# Side-chain requirements for a minibinder against a bacterial four helix bundle protein

A binder for the helical face of this bacterial four helix bundle protein had to cover nonpolar side chains lying among glutamates and arginines. Burying nonpolar surface is generally favourable, but stripping water from a nearby charge is costly unless a polar partner takes its place.

Target sequence: MNMVTRLCPPRLSSRMSHYKTLKAWQHAQRLAIEGVRTARTFPDYEQSGLADQLRRACYSVPLNIAEGNTRQGSREARRFFDTARGSLAEVETILEMARELGYITPADFGRLEALTNETGRTLYGLLRKISGAASRQLPPRSSQPLSVSASRRLP

Starting minibinder sequence: HPLLDRVLRMIEKWLRQAHRLAKKYPGKPNHSPEVLKRFHKVVKRVMRRLGRREGVSSSEYVRQIEELEAELTK

Modelled complex:
């Protein structure tokens, strides 16, 4: 067909393997594998519904972390990390619904919940790094007391 | 807020499906009125948690979920 074996080198470049060293990606990958496996156990009438949504959200998290990590600009990287965060929130929501519906066991829920928690914490860390770097380049927007910005700040 | 909007749309889609299935299969334990009531509490709890994480009020999102609940149980 084509030169797939030659175009897919066994030695990953530093950029390709860099995202695999991210804790956020590692947790998201485990979550995606376990979440997709779990979706197969949902009732047949959910396979085109909640199970399909779970699979899609689970795949989206690590893919967007990897994509964000390869982007050159922090603004573009943030867009991908924000998409991953949204997908993770969908996974969390679906897992809670699945538990309430009895589609997943308490043991499976506990494992998946731990994976979502670790993914979320580490993804938040990535987003803070991107936002912190961007903020440091600009003067603080807020030069005022906290109470004004915290409530009605209609100046 | 894009993240909360995204989750709200997923919740609405699923709630409509869950209520439709409950009407179609009323004897199924996974779609009983008790399960659906707990389900509405769960999705509102999730939405409040997400609002806190994002630093935004979830009250508008919770109200929209409550309006949908009223529509689906009329």
């Amino acid at each position: 067909m084509n030169m797939v074996t030659r175009l897919c080198p066994p030695r990953l470049s530093s950029r390709m393997s860099h995202y695999k060293t991210l804790k956020a990606w590692q947790h998201a990958q485990r979550l995606a594998i376990e979440g997709v496996r779990t979706a197969r156990t949902f009732p047949d009438y959910e396979q085109s519904g909640l199970a399909d949504q779970l699979r899609r959200a689970c795949y989206s998290v690590p893919l967007n972390i990897a994509e964000g990590n390869t982007r050159q600009g922090s603004r573009e990287a943030r867009r991908f990390f924000d998409t991953a965060r949204g997908s993770l929130a969908e996974v969390e929501t679906i897992l809670e619904m699945a538990r309430e519906l009895g589609y997943i066991t308490p043991a499976d829920f506990g494992r998946l919940e731990a994976l979502t928690n670790e993914t979320g914490r580490t993804l938040y860390g990535l987003l803070r790094k991107i936002s912190g770097a961007a903020s440091r380049q600009l003067p603080p927007r807020s030069s005022q007391p906290l109470s004004v910005s915290a409530s009605r700040r209609l100046p | 807020h894009p993240l909360l909007d995204r989750v709200l749309r997923m919740i609405e889609k699923w709630l409509r499906q869950a209520h439709r299935l409950a009407k179609k299969y009323p004897g199924k334990p996974n779609h009983s009125p008790e399960v659906l009531k707990r389900f509405h509490k769960v999705v509102k709890r999730v939405m409040r948690r997400l609002g806190r994480r994002e630093g935004v009020s979830s009250s508008e999102y919770v109200r929209q979920i409550e309006e949908l609940e009223a529509e689906l149980t009329k």

All structures and effects on binding described here were computed, and none was measured in an experiment.

The starting binder laid its first helix along target Gly86, Ala89, Thr93 and Met97, while its second helix ran beside target Glu92, Glu96 and Glu100. A script chose the changes, all in the binder. Each candidate was made from, and compared with, the best design so far, called the working design; its changes were carried forward only where stated.

## The charged border and its neighbours

The first candidate combined L50F, R53L and E54S in the second helix. Binder Leu50 had rested on target Ala89, while Arg53 and Glu54 had formed salt bridges with target Glu92 and Arg85, respectively. The result was a large predicted loss. The phenylalanine lay against target Glu92, the other new residues made no lasting contact, and binder Arg6 lost its hydrogen bonds. The missing charge pairs may have contributed.

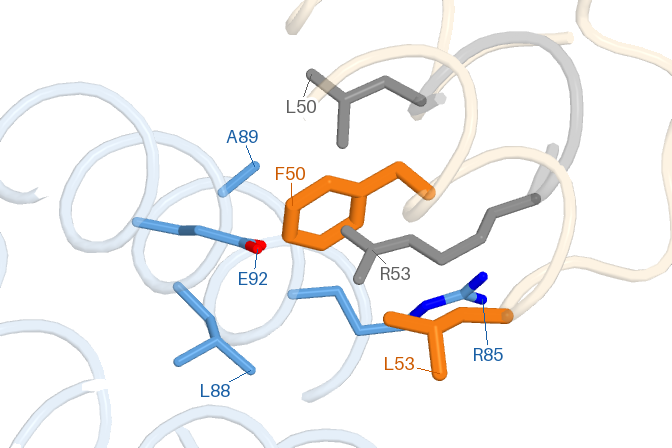
L50F and R53L near target Arg85, Ala89 and Glu92, with old side chains in gray, new ones in orange and target residues in blue. In every panel, a dashed line is a polar contact in that particular model; the discussion ignores those that don't recur across predictions.

R53V and E54T replaced the same partners of target Glu92 and Arg85, together with L21I at a first-helix position without a regular contact. The modelled interface deteriorated sharply. The binder could not be placed reliably, so there were no new contacts to interpret.

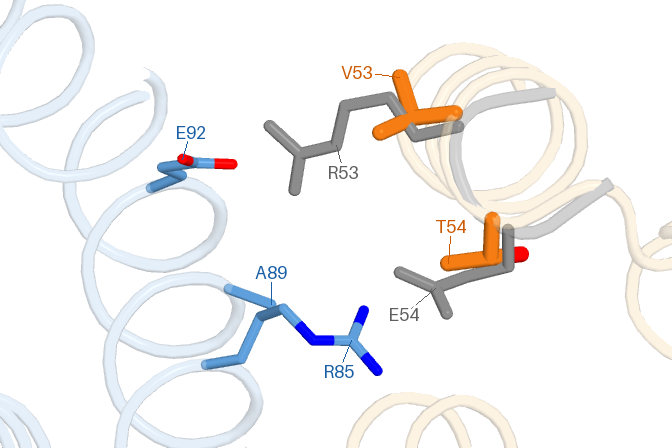
R53V and E54T laid onto the earlier design's pose, beside target Arg85, Ala89 and Glu92.

R6K and R45W altered an arginine in each helix. Binder Arg6 had paired with target Glu90 and hydrogen-bonded to Ser87 and the Thr83 backbone; binder Arg45 had paired with target Glu96, close to Arg99. A predicted loss followed. In a shifted pose, lysine kept the salt bridge without the hydrogen bonds, and tryptophan leaned on target Glu100. Arginine's branched guanidinium group can reach several acceptors at once, which lysine probably could not reproduce.

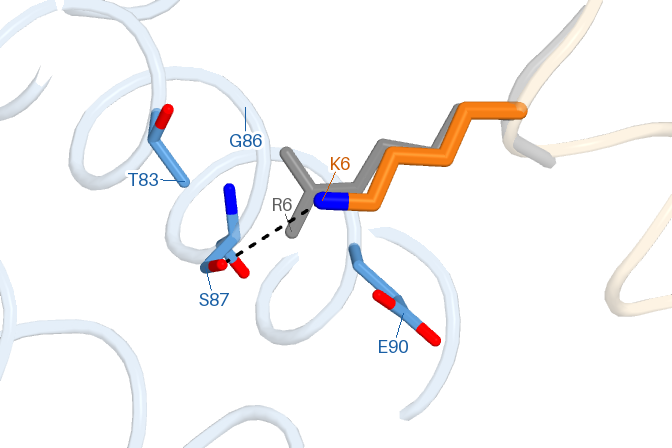
R6K with target Thr83, Gly86, Ser87 and Glu90, the old binder laid onto the new pose.

The next candidate joined Q17E, where glutamine had grazed target Gly49, to R53L, at the partner of target Glu92. The predicted loss was large, and no dependable pose emerged. Both changes made the binder less positive, which plausibly suited this acidic surface poorly.

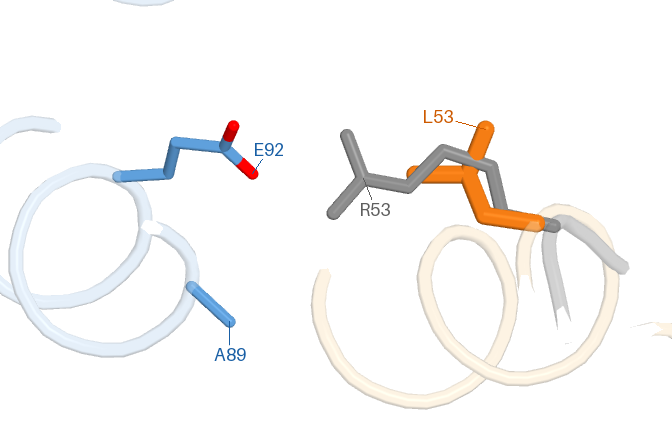
R53L laid onto the earlier design's pose, near target Ala89 and Glu92.

H31M, V46Q and E54T came together. The binder's loop residue His31 had lacked a stable partner, its Val46 had sat against target Thr93 and Glu96, and its Glu54 had paired with target Arg85. The modelled interface deteriorated. Methionine only brushed target Tyr45 and Glu46, glutamine retained Thr93 alone, and threonine made no persistent contact. Reduced packing and the broken salt bridge were both possible causes.

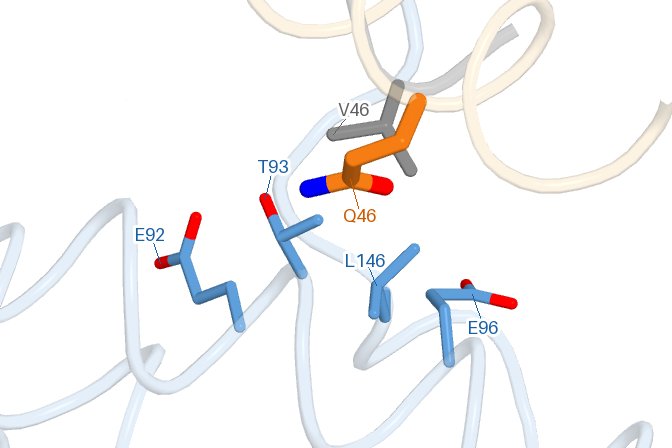
V46Q among target Glu92, Thr93 and Glu96.

## The nonpolar patch around target Met97

W14L and R53Q replaced a first-helix tryptophan lying on target Leu50 and Met97, and the arginine paired with target Glu92. This gave a predicted gain, and both changes entered the working design. Leucine only skimmed target Gln53 and Thr93, and the glutamine had no regular partner, but binder Val35 now reached target Leu101. Removing the bulky indole may have let the helices settle differently, although the contacts, mostly reduced, did not clearly explain the gain.

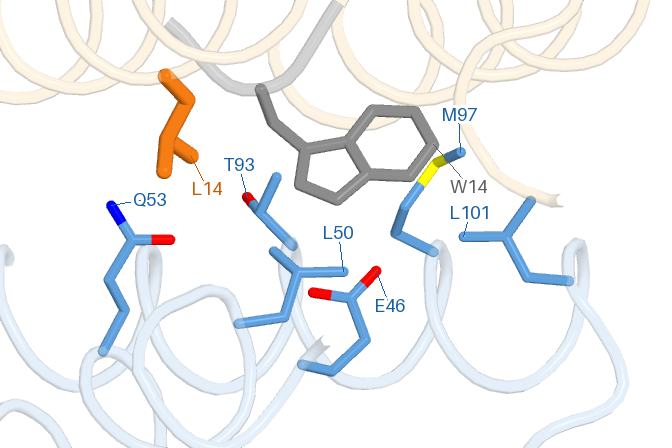
W14L with target Leu50, Gln53, Thr93, Met97 and Leu101.

F39I and V42H lay in the second helix, where binder Phe39 now touched target Met97 and binder Val42 touched target Glu96, Met97 and Glu100. The modelled interface improved, and the pair was carried forward. In a shifted pose, isoleucine spanned target Met97, Glu100 and Leu101, while histidine hydrogen-bonded to Glu96 and Glu100. Either a better fit of the branched side chain or the new polar contacts could have been responsible.

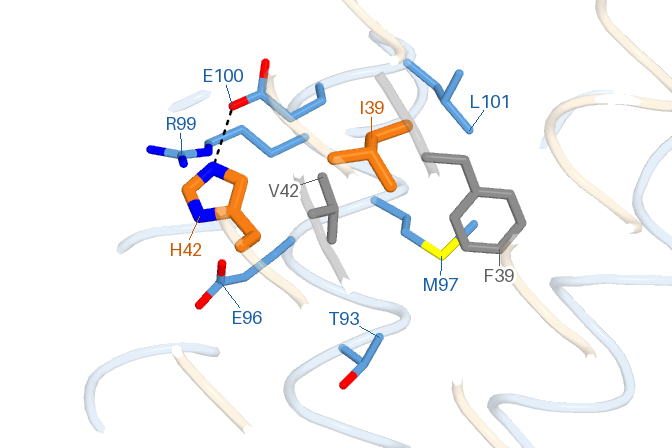
V42H and F39I facing target Glu96, Met97, Glu100 and Leu101.

H31L was combined with the reversions H42V and Q53R. In the working design, binder His31 lay on target Tyr45 and hydrogen-bonded to Tyr103, binder His42 bonded to target Glu96 and Glu100, and binder Gln53 bonded to target Arg85. A predicted gain brought all three changes into the working design. The pose shifted again: leucine kept the contact with target Tyr45, valine rested against Glu96 and Glu100, and arginine recovered the Glu92 salt bridge. The histidines' hydrogen bonds thus seemed dispensable when packing and this charge pair were available.

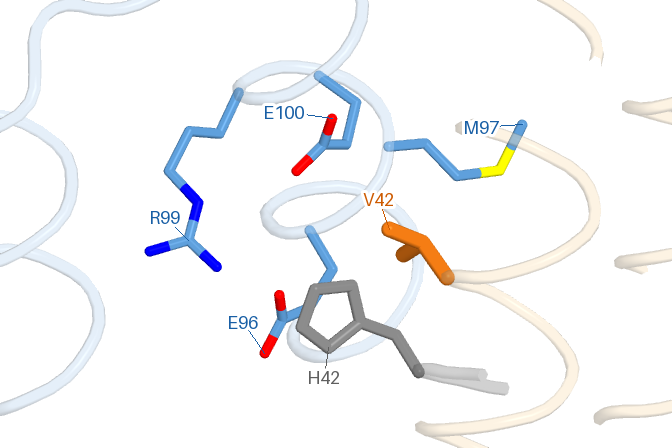
H42V beside target Glu96, Met97, Arg99 and Glu100.

## The centre of the helical face and its flanks

L3Y, M10N and I11H all fell in the first helix. The leucine had covered target Arg85, Gly86 and Ala89, the methionine target Glu90, Thr93 and Ile94, and the isoleucine target Thr93. The modelled interface deteriorated greatly. As the pose shifted, tyrosine missed target Ala89, asparagine scarcely reached Glu90, and binder Arg6 lost its hydrogen bonds. Histidine gained a hydrogen bond to target Thr93, apparently too little to repay the lost nonpolar packing.

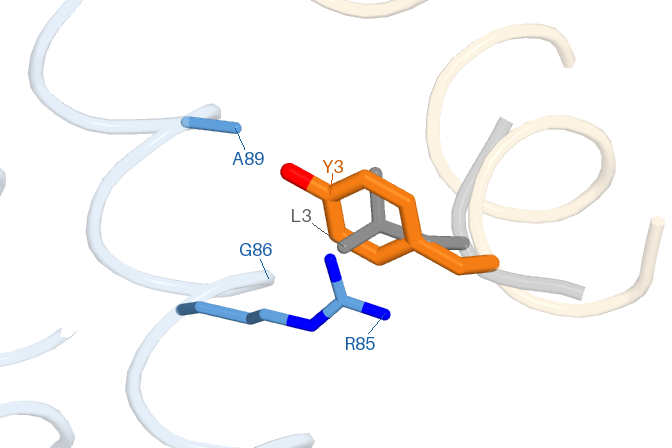
L3Y with target Arg85, Gly86 and Ala89, the old binder laid onto the new pose.

R20F changed a residue with no sustained target contact, and I39V shortened the one spanning target Met97, Glu100 and Leu101. The prediction was essentially unchanged. Phenylalanine found no partner, while valine kept target Met97 and Leu101, suggesting that these nonpolar contacts were the useful part of that position.

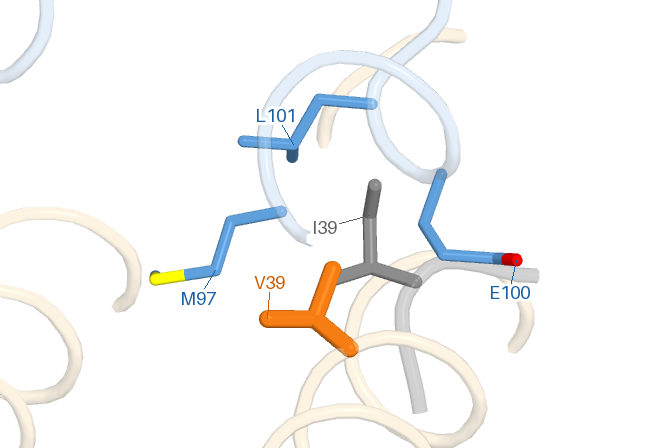
I39V opposite target Met97, Glu100 and Leu101.

Another candidate carried M10G, K13E and V46M. Binder Met10 had lain across target Glu90, Thr93 and Ile94, binder Lys13 had just reached target Gln53, and binder Val46 had met target Thr93 and Glu96. The outcome was a predicted loss. Glutamate hydrogen-bonded to target Gln53 and the new methionine added Glu92, but glycine made no lasting contact and nearby first-helix packing thinned. Glycine lacks a side chain and tends to destabilize helices, which may have outweighed the additions.

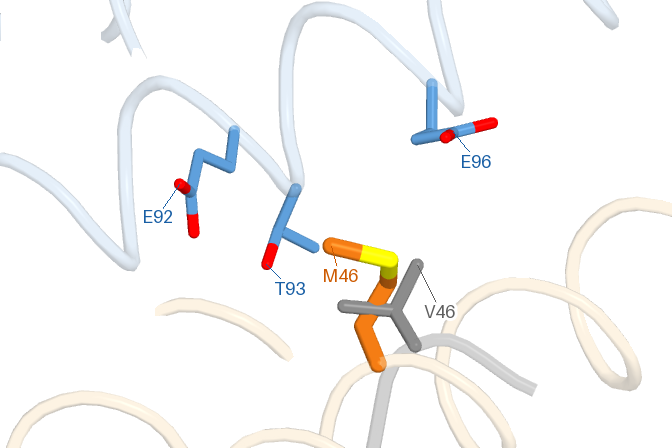
V46M beside target Glu92, Thr93 and Glu96.

## The edges of the site

K13Q and L21K replaced a lysine in glancing contact with target Gln53 and a leucine resting on target Tyr45. Neither a clear gain nor a clear loss was predicted. The glutamine remained marginal, while the new lysine kept target Tyr45 and formed a salt bridge with Glu46. Competition from water may have left this peripheral charge pair worth little.

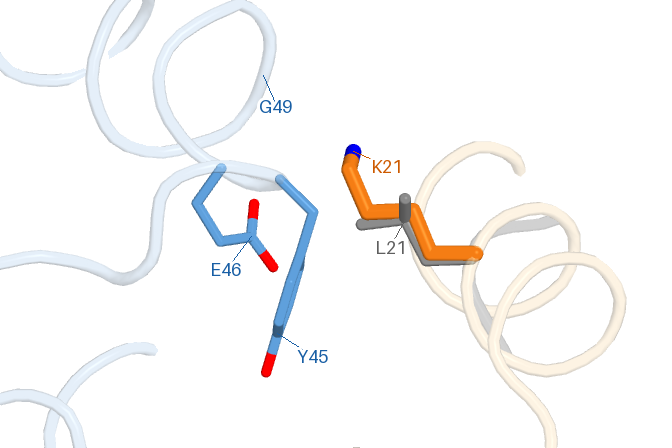
L21K near target Tyr45, Glu46 and Gly49.

L21M varied the same neighbour of target Tyr45, and R45D reversed a binder charge lying close to target Arg99. A large predicted loss resulted. The binder adopted a different pose in which neither new residue held on to the target. Although aspartate removed an apparent repulsion, it may have introduced a worse one with target Glu96 and Glu100; its effect was not isolated.

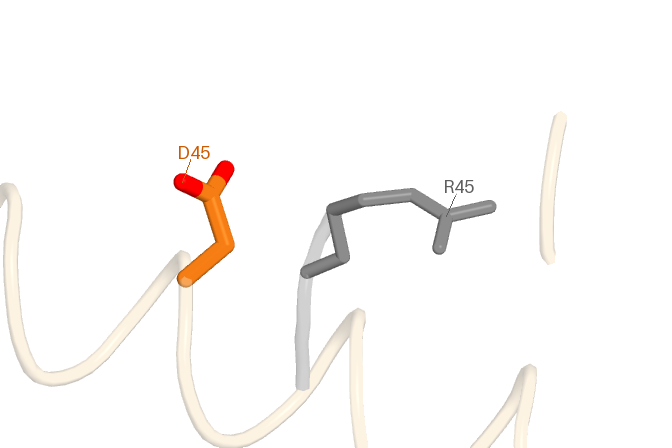
R45D, the old binder laid onto the new pose, with no target residue close enough to be drawn.

R53K and E54Y returned to the partners of target Glu92 and Arg85. The modelled interface held about level. Lysine preserved the salt bridge to target Glu92, and tyrosine lay against Arg85. A different cation therefore appeared adequate, and aromatic packing may have replaced the glutamate's charge pair in a way that the short serine and threonine had not.

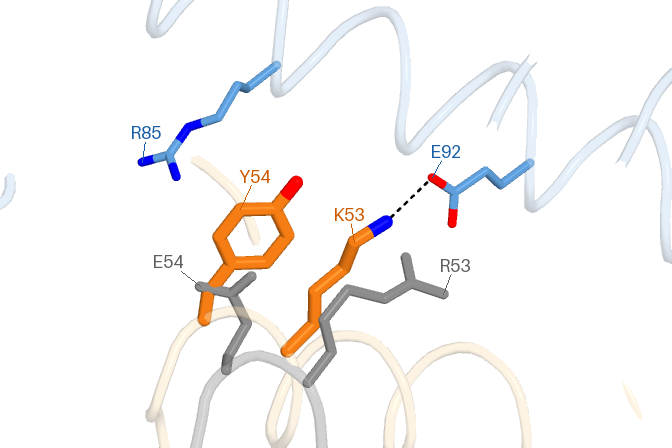
R53K and E54Y with target Arg85 and Glu92.

## The surface from target Thr93 to Leu101

L14Y, I39V and V42A surrounded the nonpolar patch. The leucine had touched target Leu50, Gln53 and Met97, the isoleucine target Met97, Glu100 and Leu101, and the valine target Glu96 and Glu100. Little changed in the predicted outcome. Tyrosine and the new valine kept the nonpolar partners, alanine made only faint contact, and binder Arg45 gained a salt bridge with target Glu100. The patch seemed tolerant of size while its nonpolar residues stayed covered.

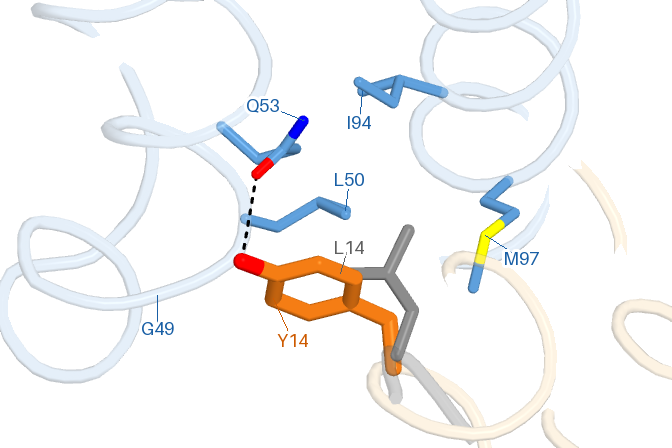
L14Y among target Leu50, Gln53, Ile94 and Met97.

M10N, Q17S and R38Y replaced the methionine over target Glu90, Thr93 and Ile94, a glutamine grazing target Gly49 and Leu50, and an arginine paired with target Glu100. The modelled interface deteriorated severely, leaving no trustworthy pose to inspect. Every candidate lacking binder Met10 had shown a predicted loss, which suggested a need for its long nonpolar side chain, although it was never changed alone.

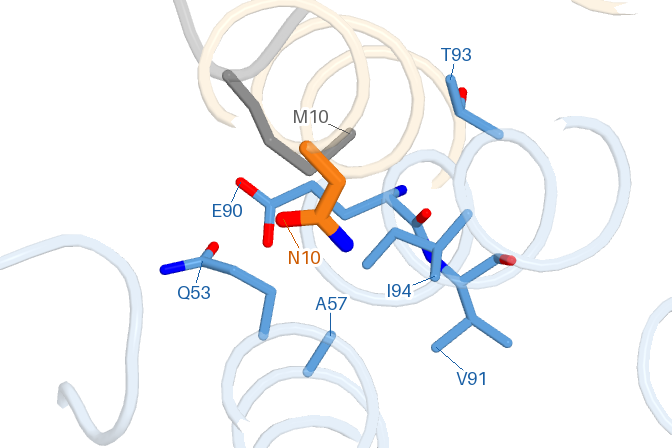
M10N laid onto the earlier design's pose, near target Glu90, Thr93 and Ile94.

L31Y and V42H altered the loop leucine on target Tyr45 and the valine against target Glu96 and Glu100. The candidate showed a large predicted loss. Tyrosine hydrogen-bonded to target Glu46 and Tyr103, and histidine to target Arg99 and Glu100, but the pose shifted and binder Leu3 left target Gly86 and Ala89. Since V42H had earlier accompanied a gain, the cause probably lay with the tyrosine or with the histidine's altered surroundings.

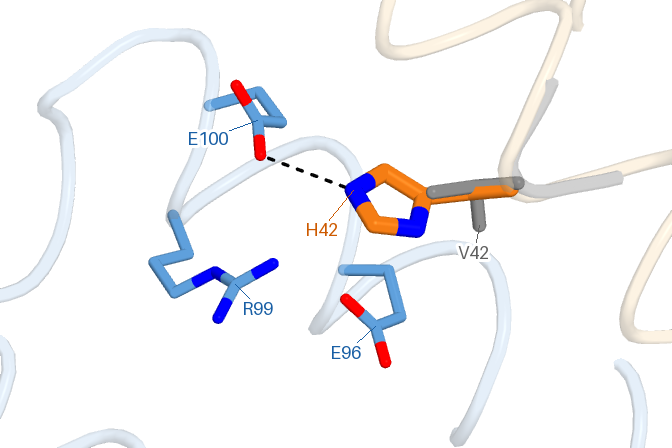
V42H with target Glu96, Arg99 and Glu100, the old binder laid onto the new pose.

I11S and R20M changed a first-helix isoleucine touching target Thr93 and an arginine without a regular partner. The prediction stayed about the same. Serine only brushed target Thr93 and methionine remained unengaged. Some packing was lost elsewhere, but binder Val7 reached target Thr93 and binder Leu15 reached target Met97, perhaps in compensation.

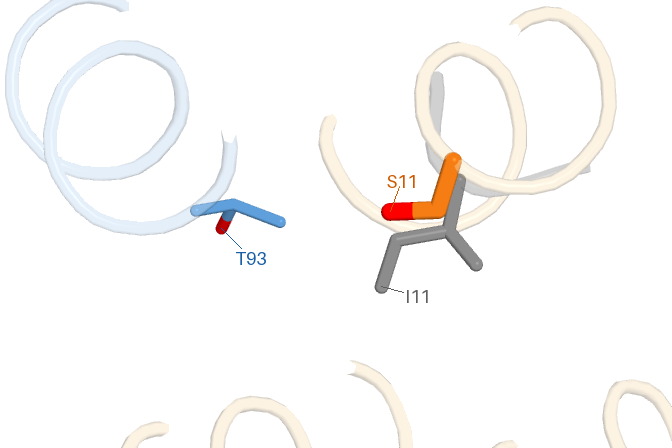
I11S beside target Thr93.

## The interface as a whole

The best design overall was the working design established by the eighth candidate, which differed from the start by W14L, H31L and F39I. It showed a large predicted gain over the start, and its interface was modelled with confidence.

Final minibinder sequence: HPLLDRVLRMIEKLLRQAHRLAKKYPGKPNLSPEVLKRIHKVVKRVMRRLGRREGVSSSEYVRQIEELEAELTK

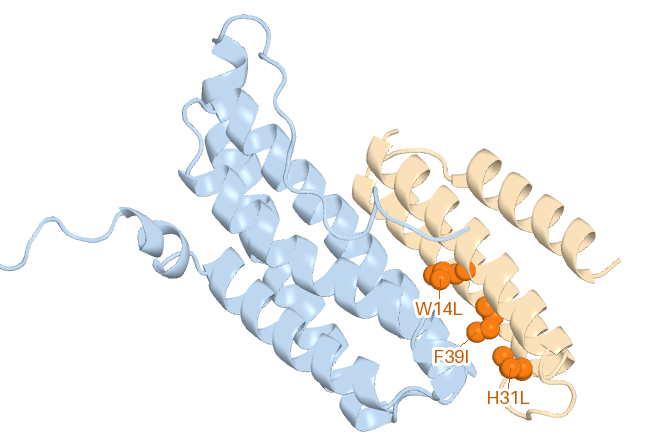
The whole final complex, with the target in pale blue, the binder in pale orange and the side chains that differ from the start as orange spheres.

The predictions favoured a continuous nonpolar strip on the binder: Leu3 over target Gly86 and Ala89, Met10 over target Thr93 and Ile94, and a compact Val46 beside target Thr93. Around target Met97, they accepted leucine or tyrosine at binder position 14, isoleucine or valine at 39, and valine or alanine at 42, where histidine depended on context. Leucine at binder position 31 suited target Tyr45. Because changes always came in groups, these assignments remained inferences.

Along the border, the predictions favoured positive side chains facing the target's glutamates: binder Arg6 at target Glu90, binder Arg38 at target Glu100, and arginine or lysine at binder position 53 for target Glu92, although glutamine there had accompanied a gain. Glutamate or tyrosine at binder position 54 suited target Arg85. The binder features to avoid were those associated with predicted losses: asparagine or glycine at 10, loss of arginine at 6 or 45, longer side chains at 46, aliphatic ones at 53, and short polar ones at 54. Extra hydrogen bonds brought no predicted benefit in the candidates whose first helix also lost much of its packing.